User: The target is a sigma-70 family RNA polymerase sigma factor from Burkholderiales, possibly just one domain. Where does this 66-residue minibinder sit on it?

Target: MTNKTTQPSEWPADFELKLKPLWLSALAGDNAAYEQALGLLAQRLRGYFARRLRAMPSEVEDLVQETLMAIHVKRATYDKTYAVTAWILAIGKYKLIDFWRRHERTASLHVDINDVDEILVVHETEVGTEHDLSVLLQRLPAAQRTAIELTKLHGLTVKEAAKKTDTSVSAIKVNVHRGMKRLYELIKS

Starting binder: DNSEEIIELIFSYFRYKIKKEEDLKEYKENKDLDPQERIVIKFLIKSRERRIKYYAKQIEKLKKSQ

Predicted complex (target, then binder):
């Protein structure tokens, strides 16, 4: 958290004038004010993250939700000598940096999977494609199914999934790639 | 060919469905939640419901356009 009482605002000063009374009322136990403040914050954080995640727009809503939870958890630490918007943006910036660190560490290593021109045999025997995801996943080899479930369904990074399965990051990347390619072919029918 | 886009949307749909189920379980089963914890969890559940509906509509649209 920054110790600054003010900083150049990402948001206009009239937002602080609107937000701060709501926030202080919420902290004093006004639950309607808290709900209203969450709505205002969600909207502003969505814009903030969308501008900074243009290459990954699907991640914006997850990061907004993580940030709102972090704000909730830390709300008792808010010092009213700071602008609320400055305090909120500090948390949002921290969550964005944490997000990039998690993705940079896994993305900067072993992009060899994408550089390897592997010809995957994707045409396993299929009789019409069921679009029930659980049925499709059962048609994958176990390693591919597990890698996809952990990363695509449960939101683990490739590093987190590798640790959980006691395998390498490269193995997770390969299994996700091969599994997704097979799923694409299964639903083409 | 929309197969890649369709499967990615299906995963997004189920990811949000799983997140909603986790939040609903916490909301219903944790009797120690204070009122503001309940408010933020309920807010997140509503957000996940909107995302689930959005992805379901996008999947339907792409399947019909094939």

Advisor: The site is mostly helical. Binder helix 1 lies mainly against the target's Leu133, Lys152 and Met180 to Lys188, while helix 2 runs along its Tyr34, Leu38 and Gln65 to Arg75. All structures and effects here come from comparing computed models, and none is measured.

User: What does S47L do in helix 2?

Advisor: Binder Ser47 hydrogen-bonds to target Gln65. The edit is predicted to improve binding and enters the working design. Leucine packs against Gln65 instead, probably covering more surface than serine can.

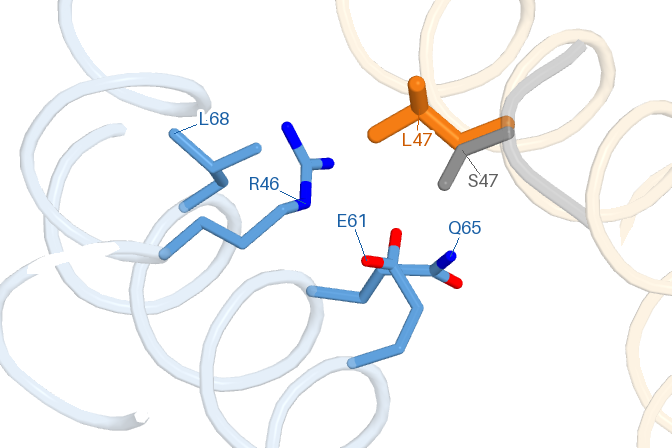
S47L near target Glu61, Gln65 and Leu68, with the old side chain gray, the new one orange and target residues blue. In every panel, a dashed line is a polar contact in that particular model; the description keeps to bonds found in a majority of the models.

User: And I7F/R15K/K63F on top of that?

Advisor: Binder Ile7 touches target Leu183 and Tyr184, while Arg15 and Lys63 form salt bridges with target Asp62 and Asp132. This variant is a better predicted binder, so all three edits carry forward. The pose shifts: Phe7 meets target Leu133, Lys152, Leu153 and Met180, Lys15 keeps the Asp62 bridge, and Phe63 lies against His177, Met180, Lys181 and Tyr184. Added aromatic packing may explain the gain, though this variant isolates no edit.

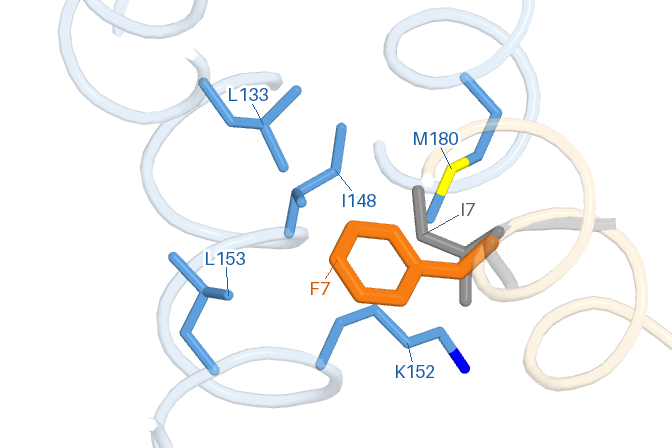
I7F among target Leu133, Lys152, Leu153 and Met180, with the old binder laid onto the new pose.

User: What about S3Q/F14W?

Advisor: Binder Ser3 hydrogen-bonds to target Lys152, and Phe14 nestles among target Thr129, Asp132, Leu133, Leu136 and Ile187. The pair is predicted to impair binding and is dropped. Gln3 finds no steady partner, and Trp14 loses Thr129 and Ile187. Either the missing bond or the bulkier ring could be responsible.

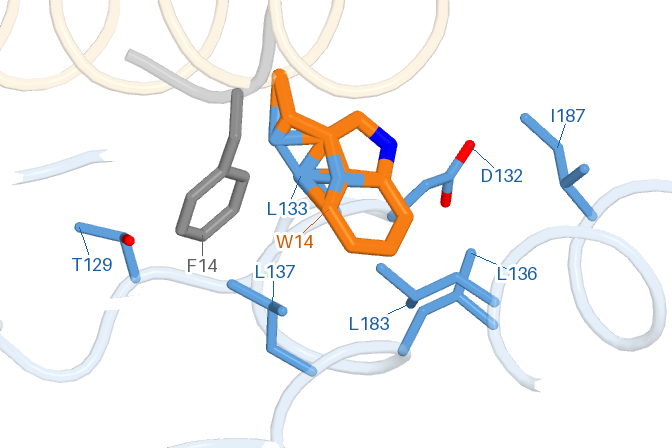
F14W beside target Thr129, Asp132, Leu133, Leu136 and Ile187.

User: How does F63S fare?

Advisor: Binder Phe63 covers target His177, Met180, Lys181 and Tyr184. With serine, the design is predicted to bind worse, so Phe63 stays. Ser63 only grazes Tyr184, suggesting that this patch wants a large side chain to cover it.

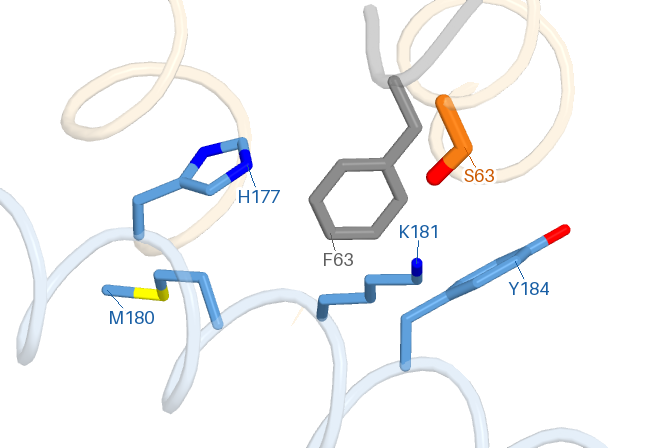
F63S facing target His177, Met180, Lys181 and Tyr184.

User: What happens with I10M?

Advisor: Binder Ile10 rests on target Met180, Leu183 and Tyr184. The edit is predicted to be tolerated, without a gain, and the working design stands. Methionine reaches the same three residues, so either hydrophobic shape seems to serve.

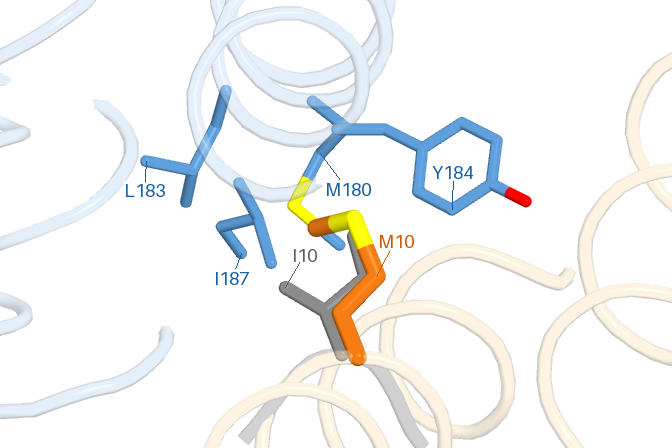
I10M against target Met180, Leu183 and Tyr184.

User: And F14I/E60D?

Advisor: Binder Phe14 occupies the target patch around Leu133, while Glu60 packs against and hydrogen-bonds to target Tyr184 and forms a salt bridge with Lys188. Together the edits are predicted to diminish binding, and neither is kept. Ile14 loses Asp132, and the shorter Asp60 holds Tyr184 but not Lys188. These losses may add up, but their shares are unknown.

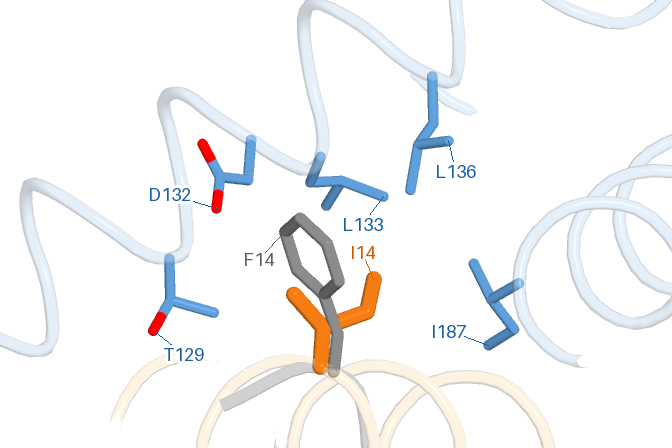
F14I near target Thr129, Asp132, Leu133, Leu136 and Ile187.

User: What does K15P do?

Advisor: Binder Lys15, in helix 1, pairs with target Asp62. The edit is predicted to be severely damaging and is discarded. Proline makes no steady target contact, and binder residues 10, 14 and 60 also lose contacts. Besides removing the charge, it probably distorts the helix, since it lacks a backbone amide hydrogen.

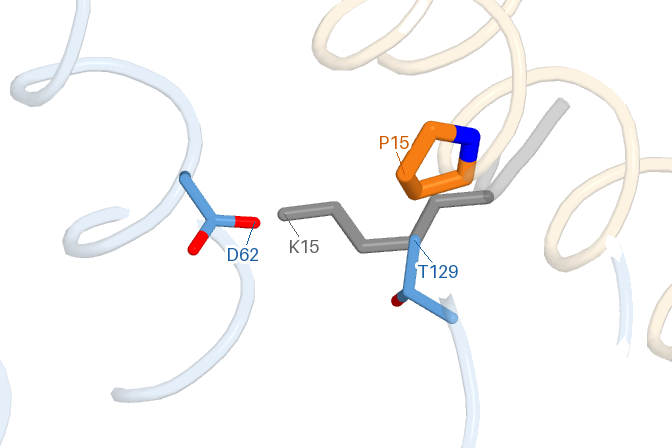
K15P near target Asp62 and Thr129.

User: How about F7L/F11S/F14I?

Advisor: All three binder phenylalanines touch target Leu133, with Phe7 also reaching Lys152, Leu153 and Met180, and Phe11 and Phe14 sharing Thr129. Predicted binding is about unchanged, and the working design keeps its rings. Leu7 contacts target Ile148, Lys152 and Met180, Ser11 just brushes Leu133, and Ile14 holds Leu133, Leu136 and Ile187. The contacts don't explain why losing so much bulk costs so little, but F14I is evidently not harmful in every combination.

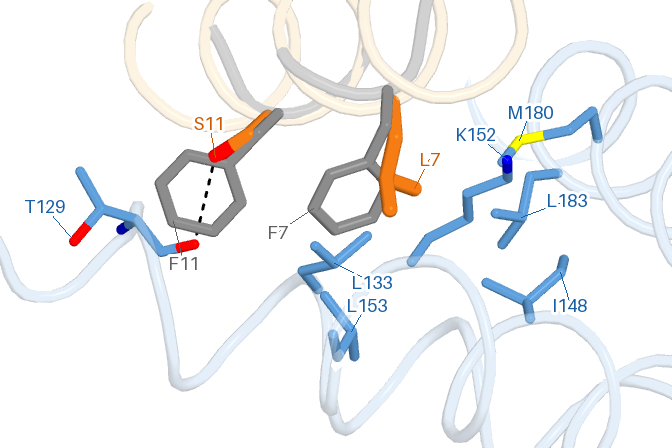
F7L/F11S near target Thr129, Leu133, Ile148, Lys152 and Met180.

User: What does V40L do in helix 2?

Advisor: Binder Val40 sits against target Leu38 and His72. The edit is predicted to be neutral and is not adopted. Leucine adds target Leu68 and Met69, but binder Leu44 loses Leu68, so the packing may simply be redistributed.

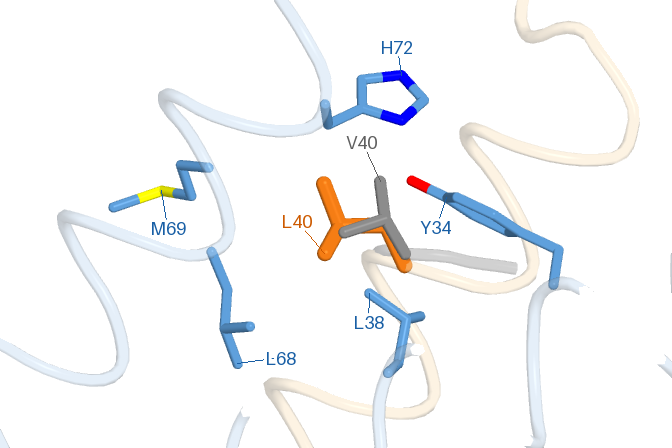
V40L among target Leu38, Leu68, Met69 and His72.

User: And Q36Y?

Advisor: Binder Gln36 hydrogen-bonds to target Arg75 and the backbone of Ala26, and leans on Tyr34. This variant is a far poorer predicted binder, so glutamine remains. Tyrosine packs against target Tyr34 and Arg75 without either hydrogen bond, and binder Val40 and Leu44 lose hydrophobic contacts. The spot likely needs glutamine's amide, which can both donate and accept hydrogen bonds.

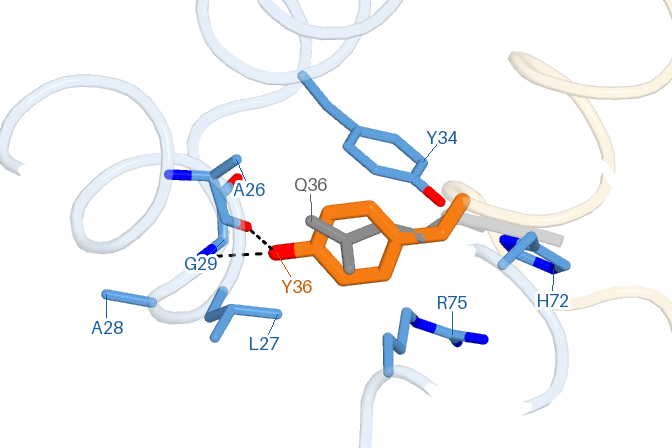
Q36Y beside target Ala26, Tyr34 and Arg75.

User: What comes of E37D/R51Q?

Advisor: Binder Glu37 scarcely reaches target His72, and Arg51 lies against target Glu61. The pair is predicted to boost binding, and both edits join the working design. Asp37 hydrogen-bonds to His72, while Gln51 keeps the Glu61 contact. The shorter acid may be better placed for the histidine, though either edit could supply the gain.

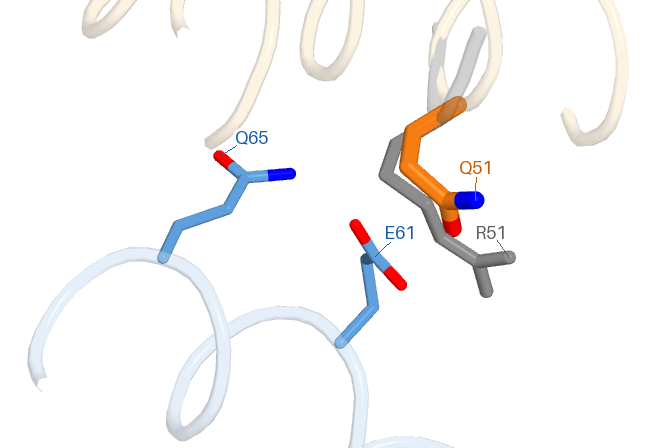
R51Q near target Glu61 and Gln65.

User: And S3Y/A56I/E60D?

Advisor: Binder Ser3 bonds to target Lys152, Ala56 skims target Tyr184, and Glu60 engages Tyr184 and Lys188. The variant is predicted to bind about equally well and is left aside. Tyr3 trades Lys152 for packing against target Val176, His177 and Met180, plus a hydrogen bond to His177. Ile56 only grazes Ile187, and Asp60 here retains both the Tyr184 bond and the Lys188 bridge. Gains and losses may cancel.

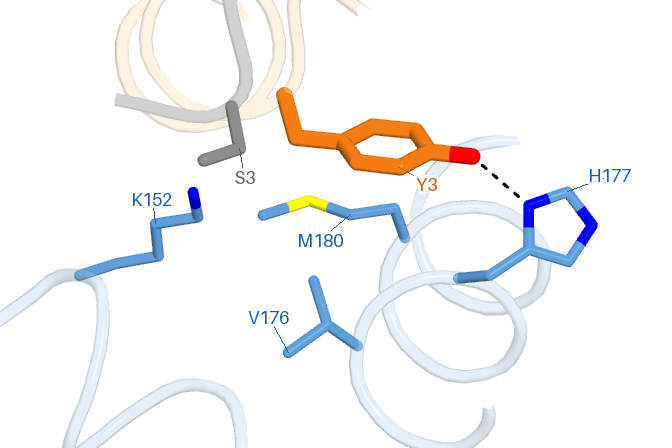
S3Y near target Lys152, Val176, His177 and Met180.

User: How does E8F/I18R turn out?

Advisor: Binder Glu8 has no steady partner in this pose, and Ile18 touches target Asp132. The combination is predicted to be damaging and is not kept. Yet Phe8 meets target Ser58, and Arg18 packs against Gly128 and Thr129, hydrogen-bonds to Thr129 and forms a salt bridge with Asp132. These added contacts leave the decline unexplained.

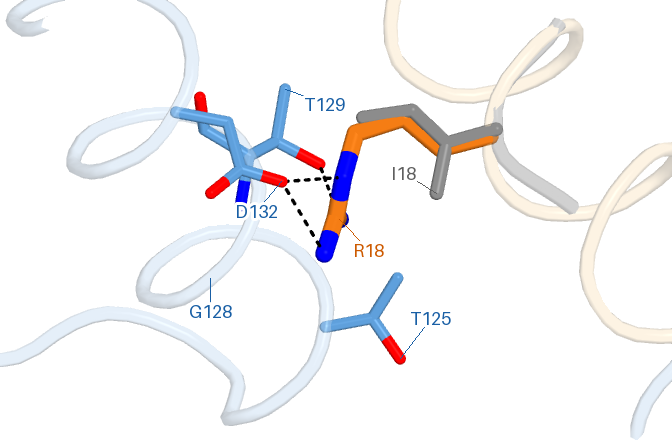
I18R beside target Gly128, Thr129 and Asp132.

User: What about E4D?

Advisor: Binder Glu4 forms a salt bridge with target Lys152. Predicted binding hardly changes, so Glu4 stays. Aspartate makes the same bridge, probably because the flexible lysine can reach either acid.

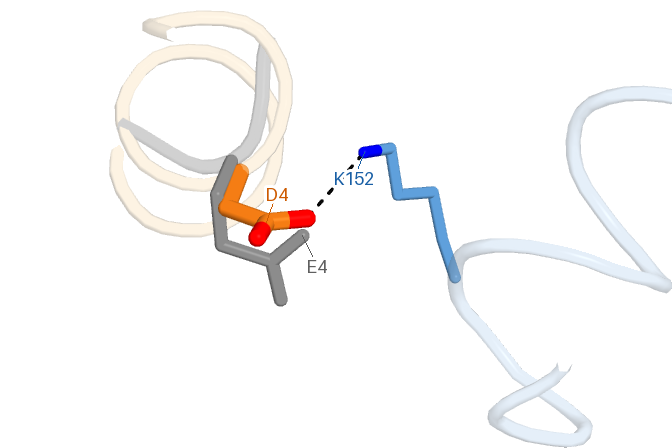
E4D opposite target Lys152.

User: And Q36I/L47A?

Advisor: Binder Gln36 now hydrogen-bonds to target Asn31 as well as Ala26 and Arg75, and Leu47 packs against target Gln65. The variant is predicted to bind much worse and is dropped. Ile36 touches target Tyr34 and His72 but makes none of those bonds, Ala47 still meets Gln65, and binder Asp34 loses its salt bridge with Arg75. The result echoes Q36Y, pointing to the lost amide, although the smaller Ala47 may contribute.

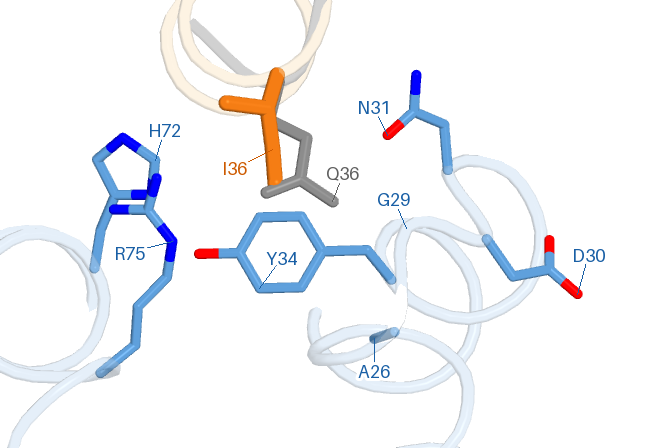
Q36I near target Ala26, Asn31, Tyr34, His72 and Arg75.

User: Which design comes out best, and what does this target want?

Advisor: The best carries I7F/R15K/E37D/S47L/R51Q/K63F. It is a far better predicted binder than the start, with a confidently modelled interface.

Final binder: DNSEEIFELIFSYFKYKIKKEEDLKEYKENKDLDPQDRIVIKFLIKLRERQIKYYAKQIEKLFKSQ

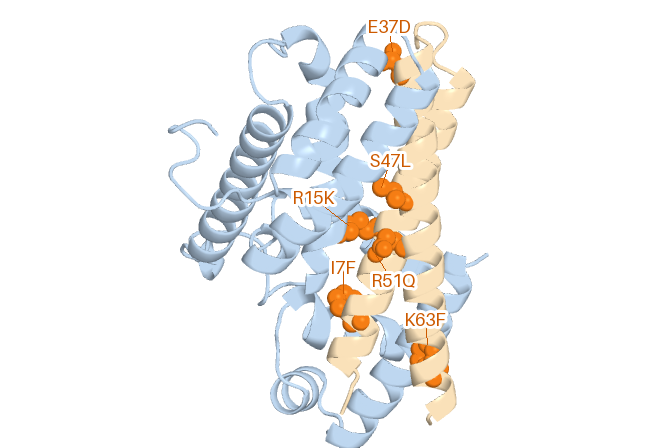
The final complex, with the target pale blue, the binder pale orange and side chains that differ from the start as orange spheres.

On helix 2, the predictions favor glutamine at binder position 36, bonding to target Ala26, Asn31 and Arg75, leucine over serine at 47 against Gln65, and a large ring at 63 over Met180 and Tyr184. Asp37 beside target His72 is favored together with Gln51. Binder Val40, Phe43 and Leu44 supply packing around target Leu38 and Leu68.

On helix 1, they favor hydrophobic side chains at binder positions 7, 10 and 14 against target Leu133, Met180 and Ile187, with some freedom of shape. The modelled salt bridges call for a positive residue at 15 facing target Asp62 and acids at 4 and 60 facing Lys152 and Lys188.

The predictions argue against proline at binder position 15, tyrosine or probably isoleucine at 36, and serine at 63. Extra contacts alone do not ensure better predicted binding.